Improving a nanobody against a Shewanella thioester dehydrase

The target is a thioester dehydrase from Shewanella: MIESQLPRVLERQVEEQQVRLLLALDAGLPFFQGHFPAQPVLPGVAQLDWAIRFGCDYFGYDAEVATLEVLKFQQLMLPDTKIELLLNNQPGQNKFSFSYQLGDSRFASGRVLLAKGEH

The starting binder is a nanobody, numbered sequentially along its chain: QVQLQESGGGLVQAGGSLRLSCAASGGIFGAYIMGWFRQAPGKEREFVAASLLSGTVRYYADSVRGRFTISRDNAKNTVYLEMNSLKPEDTAVYYCAALDFTGRENRRVTGADFWGQGTQVTVSS

This is the structural model for those sequences.
């Protein structure tokens, strides 16, 4: 049974239309159990869930998504690592982008179009 | 190997309501986007609604937005579709679906890796 859980946030930098979070991928997160026993990895749906929840919370959107665009999963996200989540809002367009990265390494990215405007 | 079992289909009058359930087993429920598709006679299968891990993030096809509500109970490994204000054009076989994004590029959210057997919903005038 997996609870809906957000990762620990180690650092945060919040600006008007941009948010940077440094996340801890604790090995104890339930998302690593059974996925996969030989090599635990963070499921793509967890990466999406976190990015959308954080983006909607910080930018003031209801989490009803109209479209996911340019969705890429390039590298596996592993337990006991740290990763940046970068969120960029496009106010007035009901859209924000997300990127999971560390240094020059890119792990996942996409754009989220919300069904409703900002609140 | 995720297994999906739909229930709750049936016959209902236009304007009525119906609640579909989908129980998931044989895998990690939280590793999937869970959703509903439907297929009317003579038409292609179309996306209806989807819910991510938390149940907070939701997607709806335009044709059902405002009338249908998707919800998710992770403790019971079950996803629900509450259908209100039903119309004859909602008549279809409704399929539960699961999609895993891990390790894949350019994956469509509205696609699925696993399907249930389907449950018939018939809306009479």
């Amino acid at each position: 049974m997996i609870e809906s859980q957000l990762p620990r946030v180690l650092e945060r930098q919040v600006e008007e239309q941009q948010v940077r979070l440094l996340l801890a991928l604790d090995a104890g997160l339930p998302f690593f159990q059974g996925h996969f026993p030989a090599q635990p990895v963070l499921p793509g749906v967890a990466q999406l869930d976190w990015a959308i929840r954080f983006g909607c919370d910080y930018f003031g959107y209801d989490a009803e998504v109209a479209t996911l665009e340019v969705l890429k999963f390039q590298q596996l996200m592993l337990p006991d690592t740290k990763i940046e989540l970068l969120l960029n809002n496009q106010p007035g367009q009901n859209k924000f982008s997300f990127s999971y990265q560390l240094g020059d390494s890119r792990f996942a990215s996409g754009r989220v179009l919300l069904a409703k405007g900002e609140h | 190997q995720v297994q999906l079992q739909e229930s709750g289909g049936g016959l209902v009058q236009a304007g009525g309501s119906l609640r579909l359930s989908c129980a998931a087993s044989g895998g990690i429920f939280g590793a999937y986007i869970m959703g509903w598709f439907r297929q009317a006679p003579g038409k292609e299968r179309e996306f209806v609604a989807a819910s991510l891990l938390s149940g907070t993030v939701r997607y709806y096809a335009d044709s059902v937005r405002g009338r249908f509500t998707i919800s998710r109970d992770n403790a019971k490994n079950t996803v629900y579709l509450e259908m209100n204000s039903l119309k004859p054009e909602d008549t279809a076989v409704y399929y539960c679906a699961a999609l895993d994004f891990t390790g894949r590029e350019n994956r469509r959210v509205t696609g699925a890796d696993f399907w249930g057997q389907g449950t018939q919903v018939t809306v009479s005038s």

Every structure and outcome here is a computer prediction, with nothing measured in a laboratory.

The first candidate puts serine in place of the binder's Gly30, which grazes target Ile2 and Val45, and tyrosine in place of Leu52, which rests on target Leu48 and Asp49. After these swaps, how well does the nanobody bind?

Result: Far less well, by prediction. No reliable pose emerges, perhaps because tyrosine is too bulky here. The starting design remains the incumbent, the best so far.

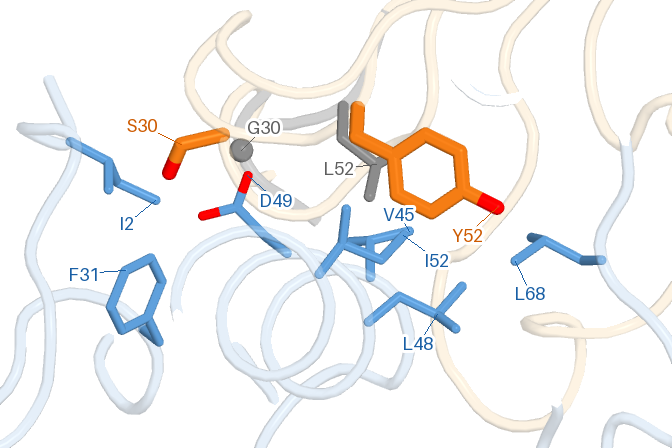
Tyrosine at 52 and serine at 30, overlaid on the incumbent's pose near target Ile2, Val45, Leu48 and Asp49, with old side chains gray, new ones orange and target residues blue. Only one of the repeated predictions is pictured each time, with dashes for its possible hydrogen bonds; only those that persist from model to model count as bonds in the text.

Binder Thr102 lies against target His35 and hydrogen-bonds to it and to the Gly44 backbone, while binder Glu105 brushes target Phe73 and Gln74. Does valine in place of Thr102, with proline in place of Glu105, make the binder less effective?

Result: Yes, it is predicted to be less effective, and its placement is uncertain. Valine has threonine's shape without its hydroxyl, so lost hydrogen bonding could be responsible, as could proline's constraint on the loop.

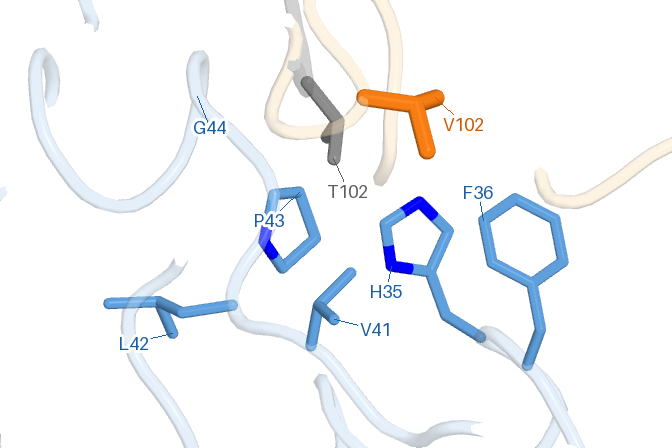
Valine at 102, with target His35, Phe36 and Gly44.

Next, valine stands in place of both Leu52 and Leu53. The first leucine meets target Leu48 and Asp49, the second target Phe31, Ala46 and Asp49. Is this favourable or unfavourable for binding?

Result: Unfavourable, as modelled, with no dependable contacts to inspect. Valine is still hydrophobic, but may be too short to fill the same space.

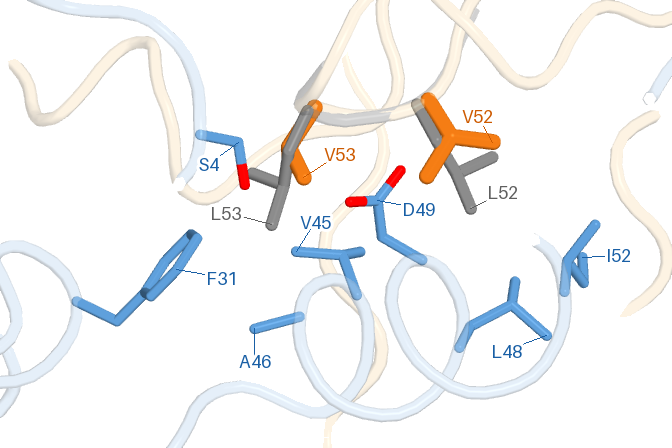
Valines at 52 and 53, with target Phe31, Leu48 and Asp49.

The same leucines, covering the target around Phe31, Leu48 and Asp49, change again. With serine in place of Leu52 and asparagine in place of Leu53, how well does the candidate bind?

Result: Binding is expected to be much weaker, and the complex is poorly defined. These polar side chains probably make poor cover for a largely hydrophobic patch.

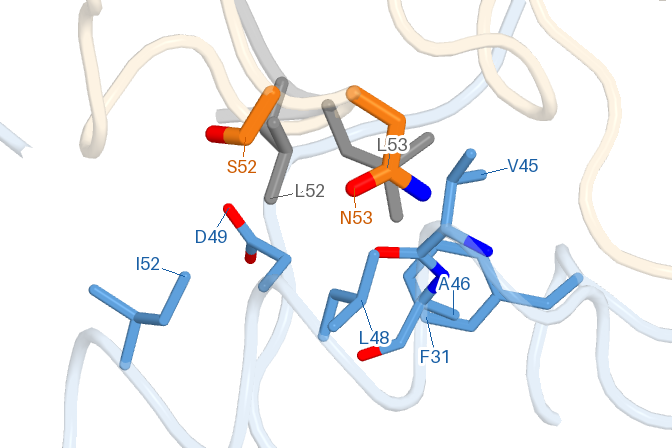
Serine at 52 and asparagine at 53, overlaid on the incumbent's pose near target Phe31, Leu48 and Asp49.

Binder Gly30 skims target Ile2 and Val45, and binder Val57 sits against target Ile52. Does threonine in place of Gly30, with alanine in place of Val57, weaken binding?

Result: Yes, predicted binding weakens, leaving no trustworthy pose. Alanine may fall short of target Ile52, though losing glycine's flexibility could also matter.

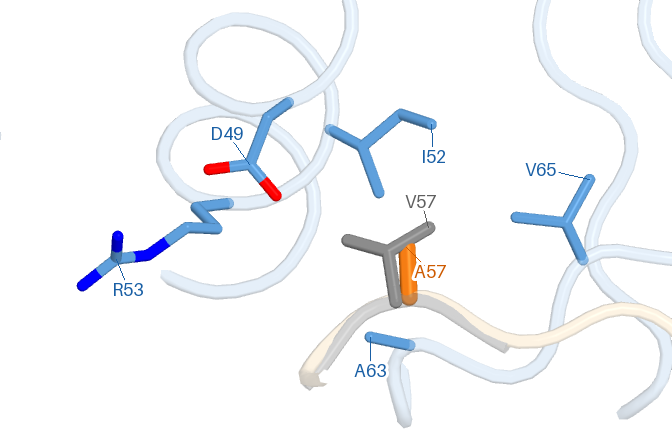
Alanine at 57, with target Ile52, Arg53 and Val65.

Now glutamate goes in place of Tyr59, which touches target Val65 and Leu68, and tyrosine in place of Phe101, which nestles among target Gly44, Leu48, Leu71 and Phe73. Is the pair favourable or unfavourable?

Result: Unfavourable for computed binding, with the docking unresolved. Both swaps add polarity beside hydrophobic residues, where burying a charge or hydroxyl is likely to be costly.

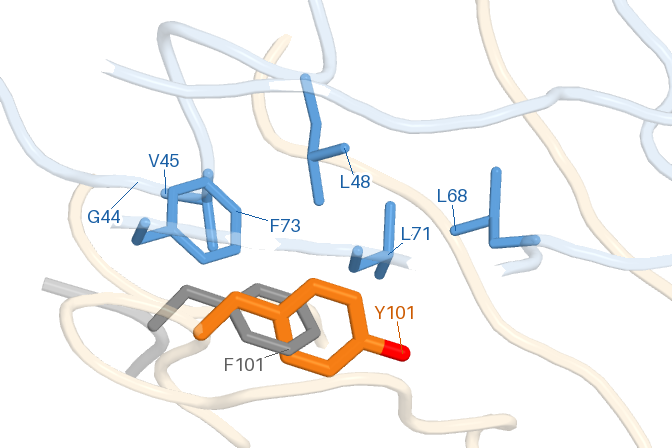
Tyrosine at 101, with target Gly44, Leu48, Leu71 and Phe73.

Binder Leu53 contacts target Phe31, Ala46 and Asp49, whereas binder Asp100 hardly reaches target His35. With proline in place of Leu53 and leucine in place of Asp100, how well does the nanobody bind?

Result: Far better, by prediction, so both swaps pass into a new incumbent. Pro53 meets target Phe31, Val45 and Asp49, and Leu100 settles against target His35. Binder Phe101 gains a backbone-to-backbone hydrogen bond with target Gly44 and trades target Leu48 for Val45. Binder Tyr59 shifts from target Leu68 to Ala66, and binder Ile28 leaves target His35. Proline may steady its loop while leucine offers the histidine ring a nonpolar surface, but their contributions cannot be separated.

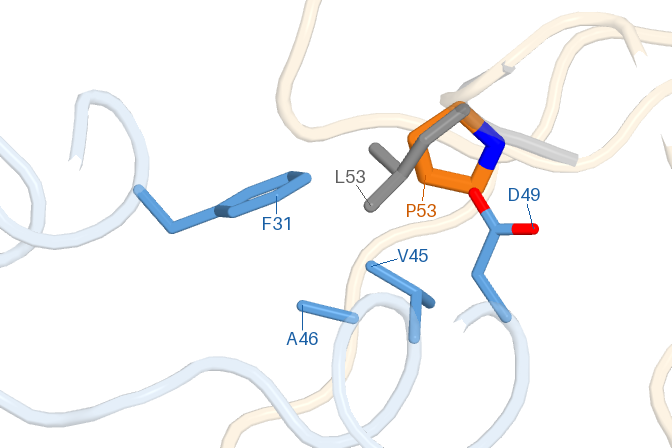
Proline at 53, with target Phe31, Val45 and Asp49.

In this incumbent, Gly30 grazes target Phe31, and Tyr59 lies on target Val65 and Ala66. Does alanine in place of Gly30, with tryptophan in place of Tyr59, make the binder less effective?

Result: No, it is predicted to be about equally effective, and the incumbent stays. Ala30 reaches target Glu3, while Trp59 keeps only target Val65. Binder Val57 and Phe101 pick up target Arg53 and Leu48 respectively, and binder Arg58 adds a hydrogen bond to the target's Ala63 backbone. However, Pro53 loses target Phe31 and Leu100 loses target His35, so gains and losses plausibly cancel.

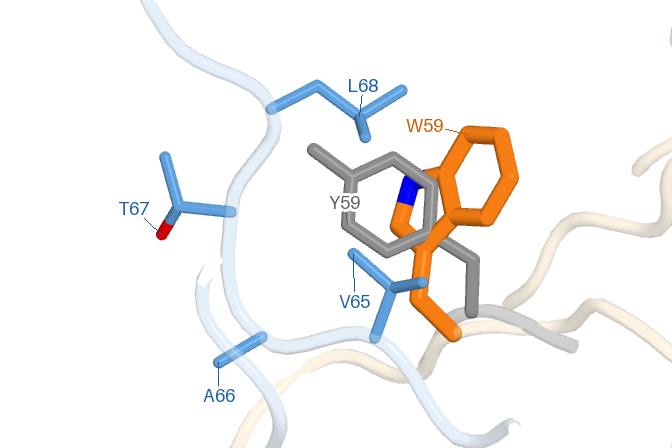
Tryptophan at 59, with target Val65, Ala66 and Leu68.

Consider valine in place of Leu52, which covers target Leu48 and Asp49, and leucine in place of Gly103, which lightly touches target Gly44, Gln47 and Phe73 through Gln75. Is this favourable or unfavourable?

Result: Strongly unfavourable, as modelled, and no convincing complex forms. Valine may leave a gap, while leucine may crowd a loop that benefits from glycine.

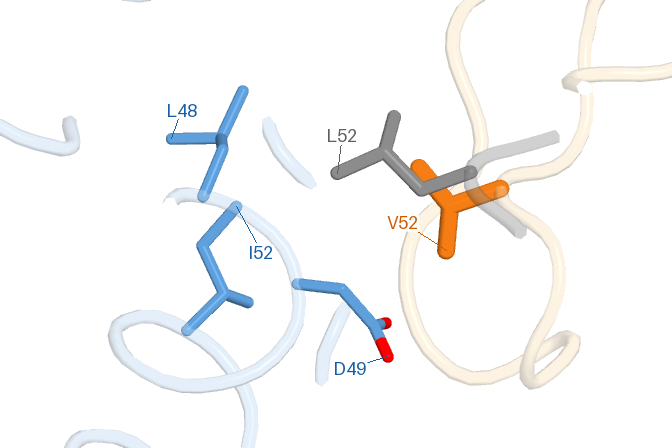
Valine at 52, with target Leu48, Asp49 and Ile52.

Binder Gly103 and Glu105 both make glancing contact with target Phe73. With leucine again in place of Gly103, and valine in place of Glu105, how well does the candidate bind?

Result: It is expected to bind less well. Leu103 presses on target Phe73, and Val105 just brushes target Leu71. These contacts do not explain the decline.

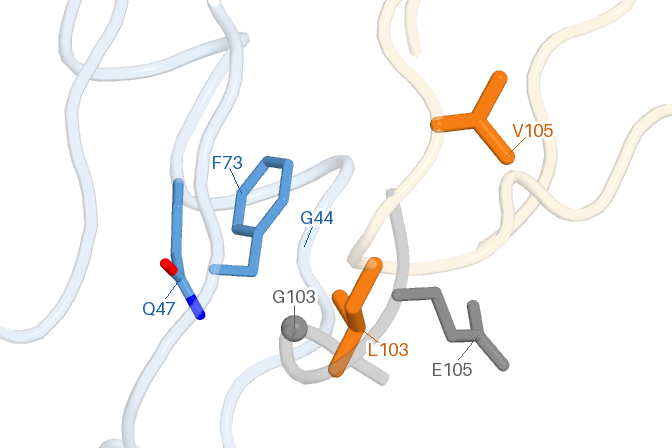
Leucine at 103 and valine at 105, with target Gly44, Gln47 and Phe73.

Binder Pro53 meets target Phe31, Val45 and Asp49. Binder Phe101 touches target Gly44, Val45 and Phe73, sharing a backbone hydrogen bond with the glycine. Does glutamate in place of Pro53, with leucine in place of Phe101, weaken binding?

Result: Yes, predicted binding falls sharply, and the pose is unreliable. Glutamate may be repelled by target Asp49, and leucine lacks the broad ring that seems to suit target Phe73.

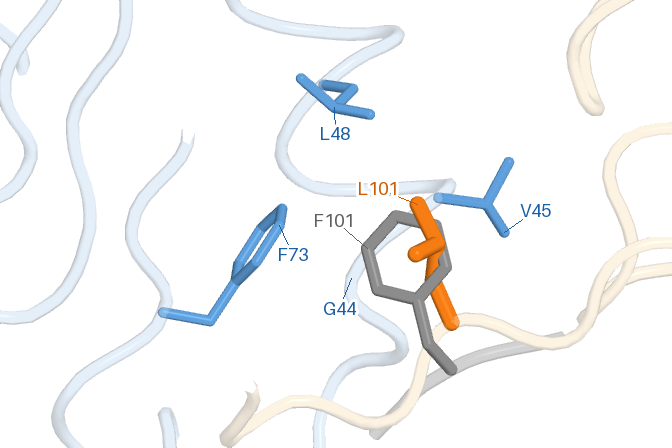
Leucine at 101, with target Gly44, Val45 and Phe73.

Another candidate has tyrosine in place of Ile28, which rests on target Gly34, and aspartate in place of Ser54, which hydrogen-bonds to target Asp49 through both backbone and side chain and touches target Arg53. Are these swaps favourable or unfavourable?

Result: Very unfavourable for computed binding, with no settled placement. Aspartate would replace a hydrogen-bond donor with a negative charge facing target Asp49, a plausible cause, although tyrosine's bulk may contribute.

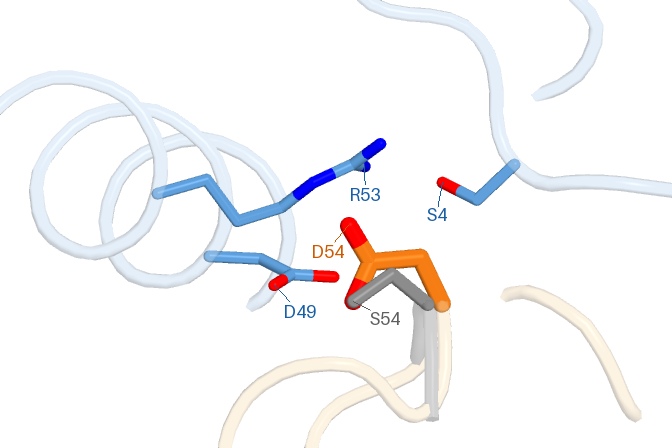
Aspartate at 54, overlaid on the incumbent's pose near target Ser4, Asp49 and Arg53.

Binder Leu52 sits on target Leu48 and Asp49, and binder Val57 on target Ile52. With methionine in place of Leu52 and leucine in place of Val57, how well does the nanobody bind?

Result: Much less well, by prediction, and its contacts are uncertain. Both swaps preserve hydrophobicity, suggesting that this surface also selects for length and branching.

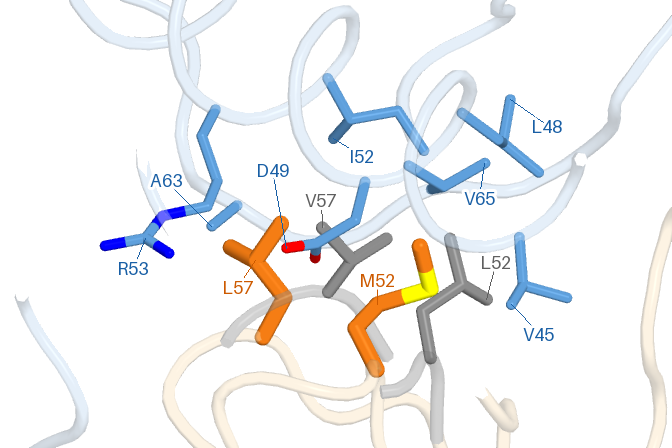
Methionine at 52 and leucine at 57, with target Leu48, Asp49 and Ile52.

Binder Thr56 leans on target Arg53, close to where binder Leu52 covers target Leu48 and Asp49. Does proline in place of Leu52, with valine in place of Thr56, make the binder less effective?

Result: Yes, it is modelled as far less effective. Pro52 keeps target Asp49 but loses Leu48, and Val56 only skims target Arg53 and Ala63. Binder Tyr59 moves from target Ala66 to Leu68. Thinner packing along the target helix is a likely reason.

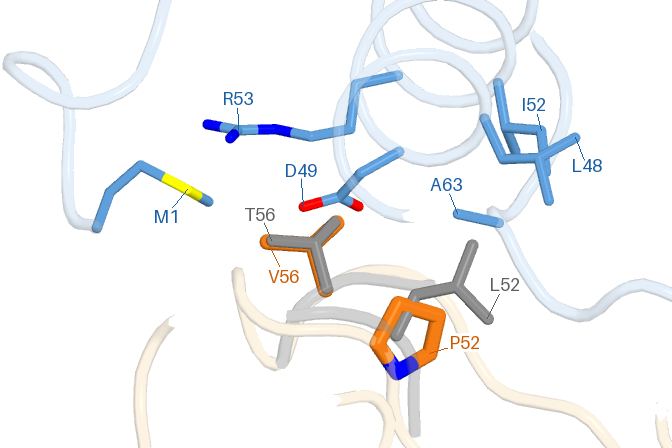
Proline at 52 and valine at 56, with target Leu48, Asp49 and Arg53.

Take alanine in place of Pro53, which contacts target Phe31, Val45 and Asp49, and arginine in place of Ser54, which hydrogen-bonds to target Asp49 and touches target Arg53. Is that favourable or unfavourable?

Result: Strongly unfavourable, by prediction, without a credible pose. Arginine could in principle pair with target Asp49, but may be too long or be repelled by target Arg53. Alanine also gives up proline's rigidity.

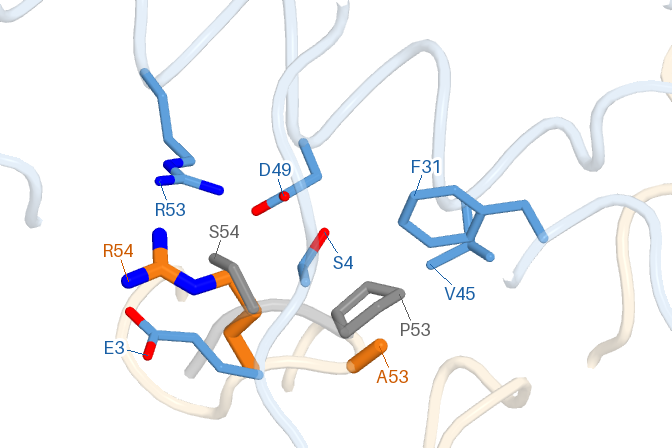
Alanine at 53 and arginine at 54, with target Phe31, Asp49 and Arg53.

Binder Ala31 scarcely reaches target Phe31 and Val45, while binder Ile33 rests on target Val45. With valine in place of Ala31 and alanine in place of Ile33, how well does the candidate bind?

Result: It is predicted to bind better, and becomes the incumbent. Binder Val31 lies against target Pro30 and Phe31, binder Ala33 retains target Val45, and binder Ile28 moves from target Gly34 to Gln33. Valine seems to fill spare room, and alanine may let the loop settle, though neither is tested alone.

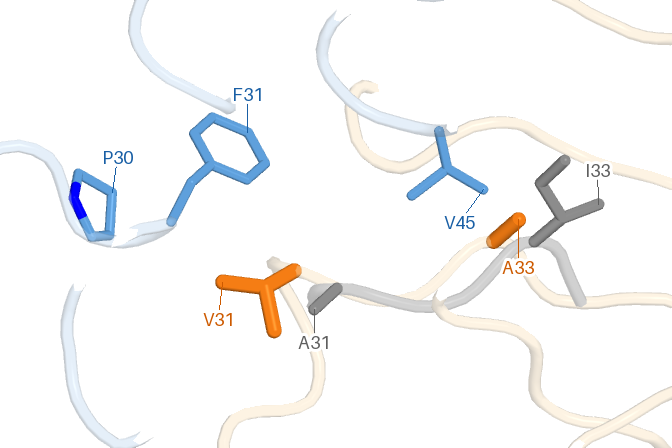
Valine at 31 and alanine at 33, with target Pro30, Phe31 and Val45.

This incumbent is the best design overall, with predicted binding far better than at the start. It carries Val31, Ala33, Pro53 and Leu100: QVQLQESGGGLVQAGGSLRLSCAASGGIFGVYAMGWFRQAPGKEREFVAASLPSGTVRYYADSVRGRFTISRDNAKNTVYLEMNSLKPEDTAVYYCAALLFTGRENRRVTGADFWGQGTQVTVSS

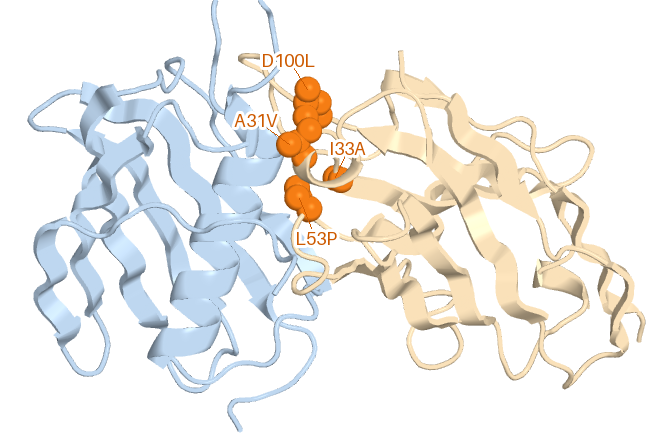
The final complex, with the target pale blue, the binder pale orange and side chains that differ from the start as orange spheres.

Against this target, the predictions favour closely fitted nonpolar side chains, although every swap comes paired, so each position's preference is an inference. Valine at binder position 31, alanine at 33 and proline at 53 together cover target Pro30, Phe31 and Val45. Leucine at 100 meets target His35 and Pro43, and phenylalanine at 101 meets target Phe73 while bonding to the Gly44 backbone. Threonine at 102 ends up against target Phe36. Leucine at 52 and valine at 57 fit target Leu48 and Ile52, and an aromatic residue at 59 covers target Val65.

The favoured designs also keep their polar anchors. The binder's small Ser54 donates hydrogen bonds to target Asp49. Binder Arg58 and Arg65, never varied, form salt bridges with target Asp62 and Glu64 respectively, and Arg58 pairs its backbone with those of target Ala63 and Val65.

The predictions argue against replacing binder Leu52, since every candidate that does so fares worse, whether the newcomer is larger, smaller or similarly hydrophobic. They also discourage charges at binder positions 53, 54 and 59, resizing Val57, and giving up Phe101, Thr102 or Gly103. Added hydrophobicity appears to help only where its shape fits.